# Editing a minibinder against a peptidase M15A domain

The binder in this run covers a surface with several distinct parts: an exposed strand edge with hydrophobic side chains beside it, a polar recess bordered by loops rich in glycine and serine, and lysines around the rim. That surface belongs to the target, a peptidase M15A C-terminal domain-containing protein.

Target sequence, possibly a single domain of the protein: MTSIKHIQTQIGATADGIWGDKSKQALKSAINGGKIITITKNISLNELLASNTAKKHNIDNMPSQQVLQNLIDSAVNLWQPVREILGVPIIITSGYRSPALNKAVGGSATSAHMSGYAIDFRSPRFGAPKLIVPHIVRKLKEKGIGFDQAIIEYPKSPRSWVHLGYKHPSGKQRGSSFVIA

Starting minibinder, 63 residues: QEYFEFYPSDEELDYLREFMELYKREFLGDDGPLTSPSDMFDGPLFDQRLFFRLFRRYLEENR

Folding the sequences together gives this model.
């Protein structure tokens, strides 16, 4: 079972479960050094933290202890199961957003991305978001897997994506699936 | 867990975009552009059931 201690071991930090500045620096160094830090079989911390905007503007995107725990919980309890339901790779285009990163991309101060509860993704081998979302929602219901949101964003755009949220920032799981914009 | 699903037709989607901008301005007090649509649903005062109930009335009145 993935824990903060297991992440610390992978990045060469003291595996004491205490996630402070030393752990954040070790994580940053491990990612920059090309180390893949796994959370589940198919979900890495690397892809959850990756941001071209953060890289371009030299924005720190290393998570706090609570956000890291939320990322682990979301990956274990929702995102990995969804990856298995789809049976093909997902491409995460946005995961955790630090407050500075969220501001830089025009996100809301209450975005679930800031809590480590949401990803935006595509899965071209499976199909467009309009095919993905109804399929995963049906399967999640059948399996009794809780979620907050599965949203198709910009359905008419070739850049359309799925917003998949494990929990609302308040901790609720609304089980909501819809199309916007 | 309770579930909510809403998959509009193309016509309904156009009205939904209009209503989201109206709702943002009138119920959230935010006149800015709708740049991160999913974030609207994460606000502490956002009521999803009310939002979609009002949207259904909007459709009825504007179709």
């Amino acid at each position: 079972m993935t824990s903060i201690k297991h992440i610390q071991t992978q990045i060469g930090a003291t595996a004491d479960g205490i996630w402070g500045d030393k752990s954040k620096q070790a994580l940053k160094s491990a990612i920059n050094g090309g180390k893949i830090i796994t959370i589940t079989k198919n979900i890495s911390l690397n892809e959850l933290l990756a941001s071209n905007t953060a890289k371009k503007h030299n924005i720190d995107n290393m998570p706090s202890q609570q956000v890291l725990q939320n990322l682990i919980d979301s990956a274990v309890n929702l995102w990995q199961p969804v990856r298995e339901i789809l049976g093909v790779p997902i491409i995460i285009t946005s995961g955790y957003r630090s407050p500075a990163l969220n501001k830089a991309v025009g996100g809301s101060a209450t975005s679930a991305h800031m809590s480590g509860y949401a990803i935006d993704f595509r899965s071209p081998r499976f199909g467009a978001p309009k095919l993905i979302v109804p399929h995963i929602v049906r399967k999640l219901k059948e399996k009794g897997i809780g979620f907050d949101q599965a949203i198709i964003e910009y359905p008419k755009s070739p850049r359309s994506w799925v917003h998949l949220g494990y929990k609302h920032p308040s901790g609720k799981q609304r089980g909501s699936s819809f199309v916007i914009a | 867990q309770e579930y909510f699903e809403f998959y509009p037709s193309d016509e309904e989607l156009d009205y939904l975009r209009e209503f989201m901008e109206l709702y943002k301005r009138e119920f959230l007090g935010d006149d800015g552009p709708l740049t991160s649509p999913s974030d609207m649903f994460d606000g502490p005062l956002f009521d999803q059931r009310l939002f979609f109930r009002l949207f259904r009335r909007y459709l009825e009145e504007n179709r």

At the start, the binder's strand pairs with the target's backbone at G175 and S177. Its first helix lies against target P155, K156 and I180, its second reaches toward target E153, H163 and R174, and its third meets target S176 and F178. All structures and outcomes here are computed predictions, and none is measured in an experiment.

## Y3->A, D42->G and F52->S

What happens when side chains shrink in the binder's opening loop, second helix and third helix?

Result: The variant scores below the starting design. Binder Y3 originally rests against target K141, F147 and G175, binder D42 forms a salt bridge with target R174, and binder F52 lies on target F178. The edits remove those rings and that charge, but the variant cannot be placed reliably on the target, and no single edit can be blamed.

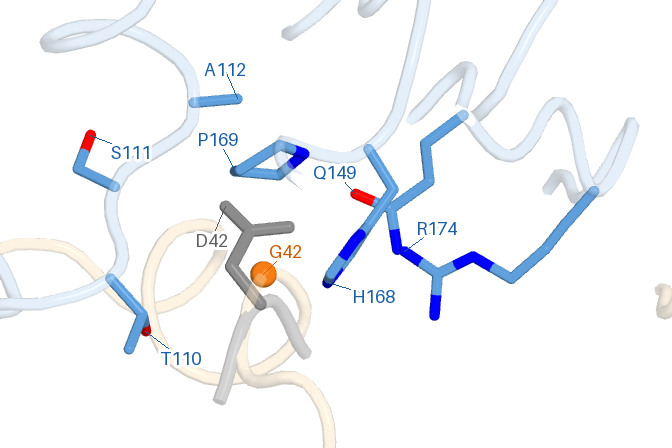
Binder edit D42->G, with the old residue in gray, the new in orange, and target residues including A112, H168 and R174 in blue. Each close-up shows one of several predicted models, with close polar atoms joined by dashes; a bond that most other predictions lack is treated as absent in the text.

## S36->Y

How does a large aromatic residue fare in place of a loop serine?

Result: The edit is predicted to be helpful. Serine only grazes target G106 and G107, whereas tyrosine packs against target V105, G106 and W161. The ring probably covers surface that serine is too small to reach. Next door, binder T35 trades a hydrogen bond to target G106 for one to target Y154. This becomes the best design so far, and Y36 is carried forward.

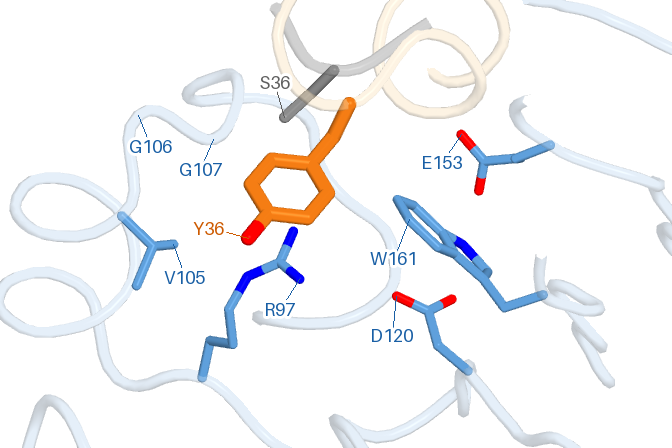
Binder edit S36->Y beside target V105, G106, G107 and W161.

## D39->E

Does a longer acidic side chain in the second helix matter?

Result: The edit is predicted to be harmless, with no real gain, so D39 stays. Glutamate keeps aspartate's salt bridge to target R97 and its hydrogen bonds to target S108 and S111. The site seems to accept either length.

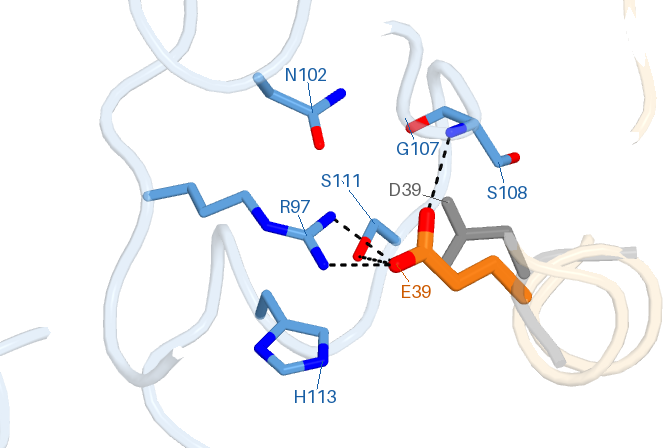
Binder edit D39->E with target R97, S108 and S111.

## Q1->E, Y36->H and L45->D

What comes of placing acids and a histidine in the binder's loops?

Result: A large predicted loss. In the best design so far, binder Q1 hydrogen-bonds to the backbone of target Q173, binder Y36 covers target V105, G106 and W161, and binder L45 has no lasting target contact. The variant has no dependable bound arrangement. Histidine may cover that patch less well, but the added acids could also be responsible.

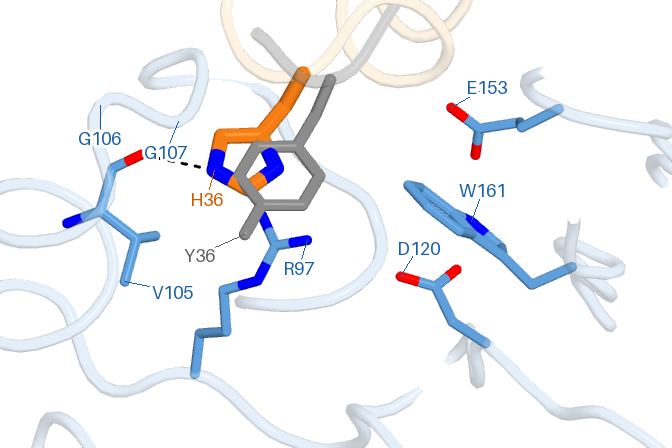
Binder edit Y36->H near target V105, G106 and W161.

## Q1->I, L34->G and G43->I

How does the design respond to redistributing hydrophobic bulk among its loops?

Result: The variant scores below the best design so far. Binder I1 leans on target G146 but gives up the hydrogen bond to target Q173. Binder G34 loses leucine's backbone hydrogen bond to target Y154, perhaps because glycine loosens the loop, while binder I43 stays at the fringe of the interface. The binder's first helix also loses contacts with target I180 and A181.

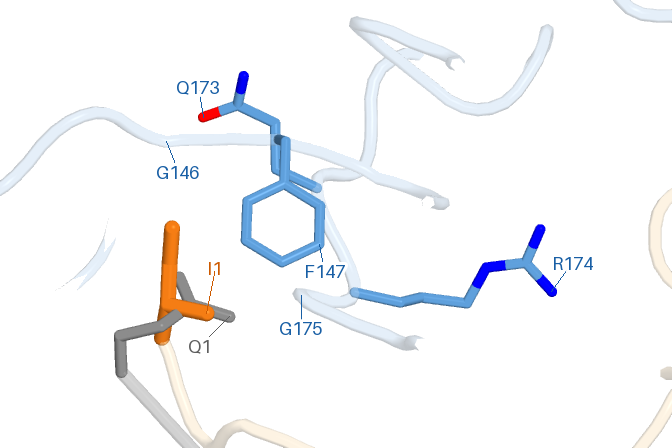
Binder edit Q1->I with target G146, F147 and Q173.

## Y3->D, F6->Y and D42->Y

What if a tyrosine and an aspartate trade places while a strand phenylalanine gains a hydroxyl?

Result: Together, the edits are predicted to be harmful. Binder D3 gains a salt bridge to target K141 but lacks the ring's packing on target F147 and G175. Binder Y6 preserves its backbone pairing. Binder Y42 hydrogen-bonds to target Q149 and H163 but forfeits the salt bridge to target R174. The new polar contacts apparently fail to repay what is lost.

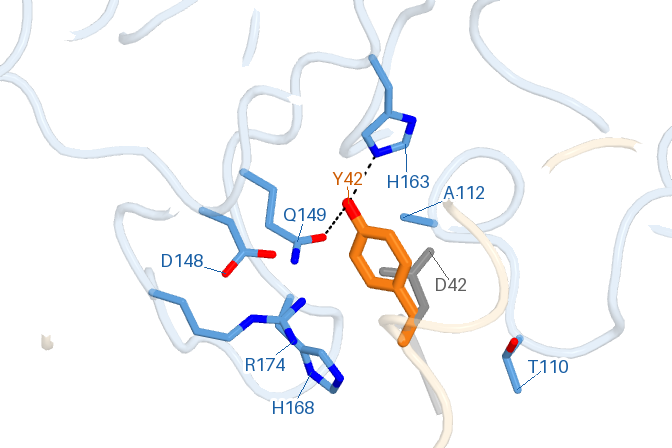
Binder edit D42->Y among target Q149, H163, H168 and R174.

## F41->Y

What does a single added hydroxyl do in the second helix?

Result: It brings a predicted loss. Binder F41 sits against target F178 and I180, with its backbone hydrogen-bonded to target R174. With tyrosine, the binder's placement becomes uncertain. A plausible reason is that this hydrophobic spot offers the hydroxyl too little room or no good partner.

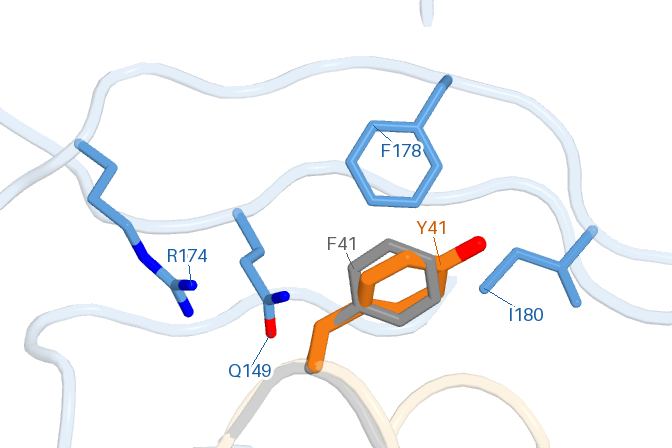
Binder edit F41->Y beside target Q149, R174, F178 and I180.

## L34->I

Does the branching of this loop side chain make a difference?

Result: The variant scores about level with the best design so far, and L34 stays. Either residue hydrogen-bonds to target Y154 through its backbone, which may explain why a similar side chain serves equally well.

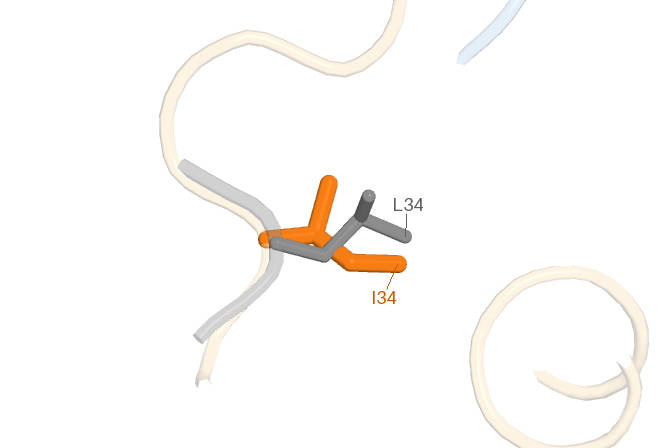
Binder edit L34->I, with no target residue near enough to be drawn.

## F41->Y, D42->Q and Q48->Y

How does tyrosine at binder position 41 fare alongside a neutral neighbor and a new ring in the third helix?

Result: The combination is predicted to be harmful. It alters the ring lying on target F178 and I180, removes the charge paired with target R174, and replaces the glutamine that hydrogen-bonds to target S176. No trustworthy complex emerges. Since F41->Y is unfavorable alone, this says little about the other edits.

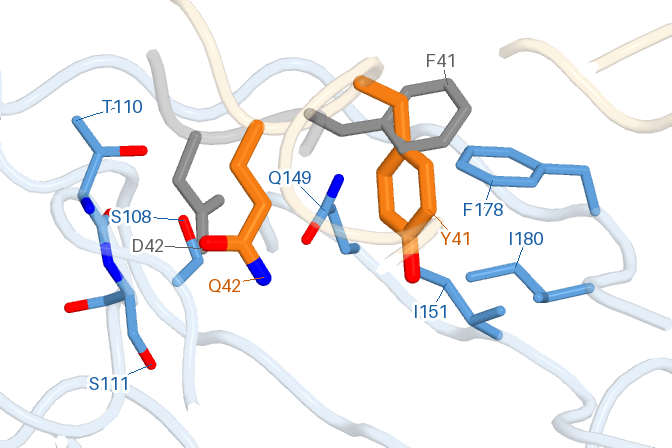
Binder edits D42->Q and F41->Y with target T110, Q149, F178 and I180.

## E2->N, Y7->Q and M20->I

What follows from amides in the opening loop and strand, plus a branched residue in the first helix?

Result: The variant scores far below the best design so far. Beforehand, binder Y7 hydrogen-bonds to target S177 and packs against it and V179. Binder M20 touches target I180, and binder E2 hardly meets the target. Losing the strand's ring is one possible cause, but the new complex is too uncertain to show it.

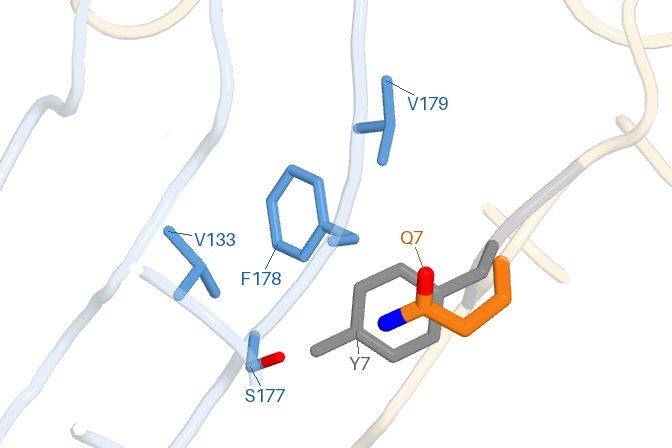
Binder edit Y7->Q near target V133, S177 and V179.

## F4->G

Does this strand position need a side chain?

Result: Removing it is predicted to be harmful. Binder F4 pairs its backbone with target G175 and S177 and lays its ring against target S176 and F178. The glycine variant finds no reliable placement. Glycine can still make backbone hydrogen bonds, so lost packing or a floppier strand is the likelier explanation.

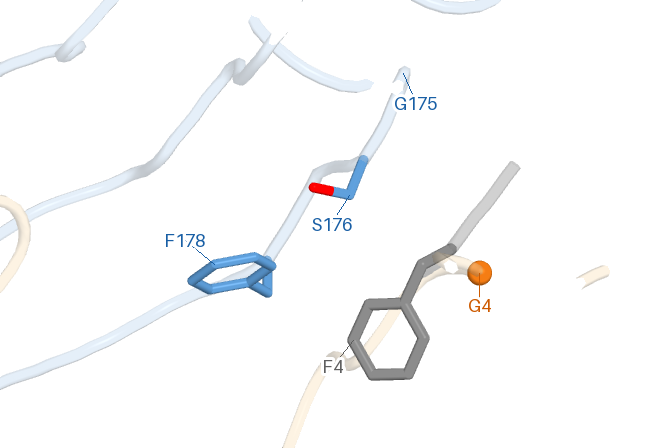
Binder edit F4->G alongside target G175, S176 and F178.

## G43->Q

What happens when a loop glycine acquires a polar side chain?

Result: The prediction is essentially unchanged, and G43 stays. Both residues merely brush target T110 and H168, so glutamine appears to fit without finding a useful partner.

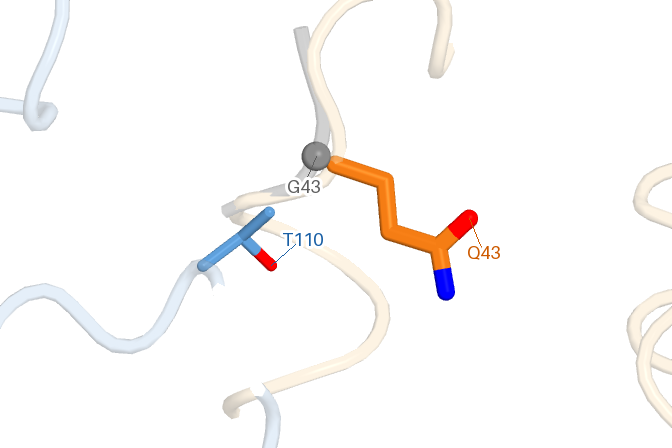
Binder edit G43->Q near target T110.

## E5->I, P8->V and M40->L

How do branched hydrophobic residues fare in the strand and second helix?

Result: A large predicted gain. Binder I5 gives up glutamate's salt bridge to target K141 and instead packs against target V137 and V179. Where binder P8 simply rests on target V179, V8 makes backbone hydrogen bonds with target V179 and A181 and contacts target F178. Binder position 40 has no steady target contact before or after. Elsewhere, binder D10 gains a salt bridge to target K130, while binder Y7 loses its hydrogen bond to target S177.

Isoleucine and valine both favor strands, and valine supplies the backbone NH that proline lacks. Longer strand pairing is therefore a reasonable explanation, although no edit is tested alone. All three are carried forward in the new best design so far.

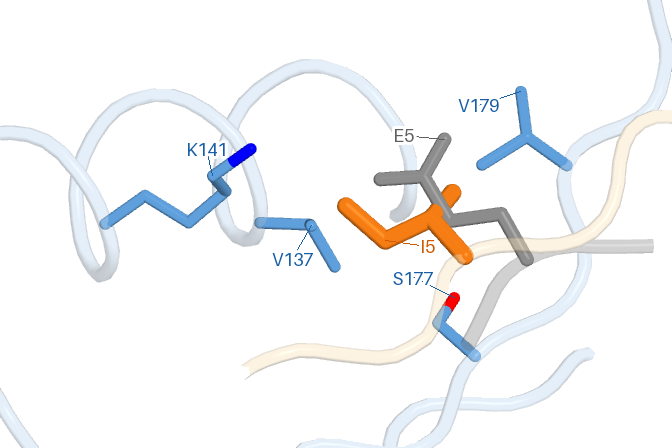
Binder edit E5->I with target V137, K141, S177 and V179.

## E2->L, M20->L and G43->D

What is the effect of two new leucines and an aspartate in place of a loop glycine?

Result: These edits are predicted to be very harmful. Binder positions 2 and 43 only skim the target before and after, and position 20 loses just a faint touch on target F178. The contacts do not explain a loss this large.

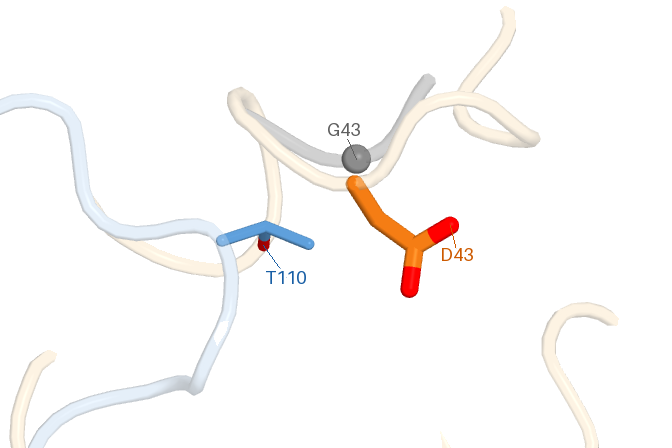
Binder edit G43->D near target T110.

## V8->L, M20->E and Y36->F

What about a longer strand side chain, an acid in the first helix and a loop ring without its hydroxyl?

Result: This variant scores far below the best design so far. Binder L8 keeps valine's contacts. Binder F36 keeps the ring's packing but loses a hydrogen bond to the backbone of target V105, and binder E20 lacks methionine's light touch on target F178. The missing hydroxyl may matter, or the new charge may unsettle the binder's own fold, but these effects cannot be separated.

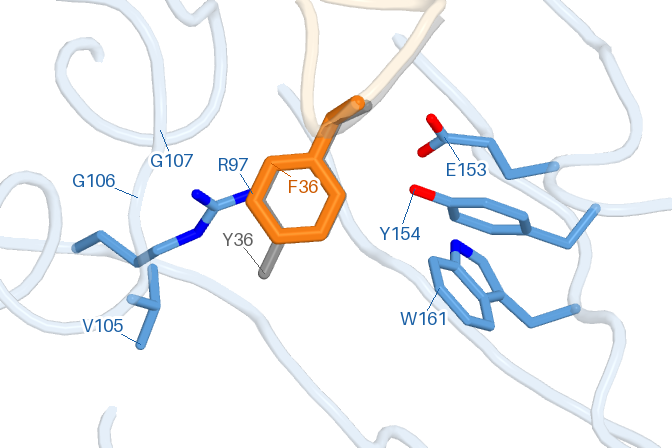
Binder edit Y36->F beside target V105, G106, G107 and W161.

## The final design: E5->I, P8->V, S36->Y and M40->L

The best design overall scores far above the start and has a confidently predicted interface.

Final sequence: QEYFIFYVSDEELDYLREFMELYKREFLGDDGPLTYPSDLFDGPLFDQRLFFRLFRRYLEENR

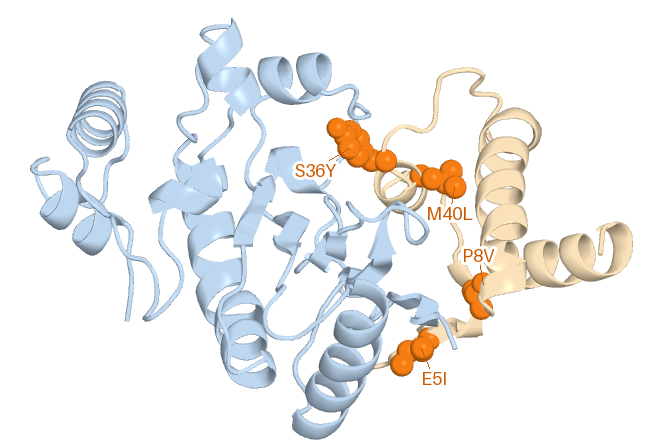
The whole final complex, with the target in pale blue, the binder in pale orange and side chains that differ from the start as orange spheres.

## What this target wants from a binder

The predictions favor a binder strand, at positions 4 to 8, that pairs along the target's edge from G175 to A181. Phenylalanine suits binder position 4, and the best design has branched hydrophobic residues at 5 and 8, with tyrosines retained at 3 and 7.

Beyond the strand, they favor tyrosine at binder position 36, against target V105 and W161, and phenylalanine at 41, against target I151 and F178. Either acid suits binder position 39. Binder D42, paired with target R174, looks worth keeping, though it is only ever replaced alongside other edits.

The clearest things to avoid in the binder are glycine at position 4 and tyrosine at 41. Binder M20 also deserves caution despite its limited target contact: every variant that replaces it shows a large predicted loss, although each carries other edits too.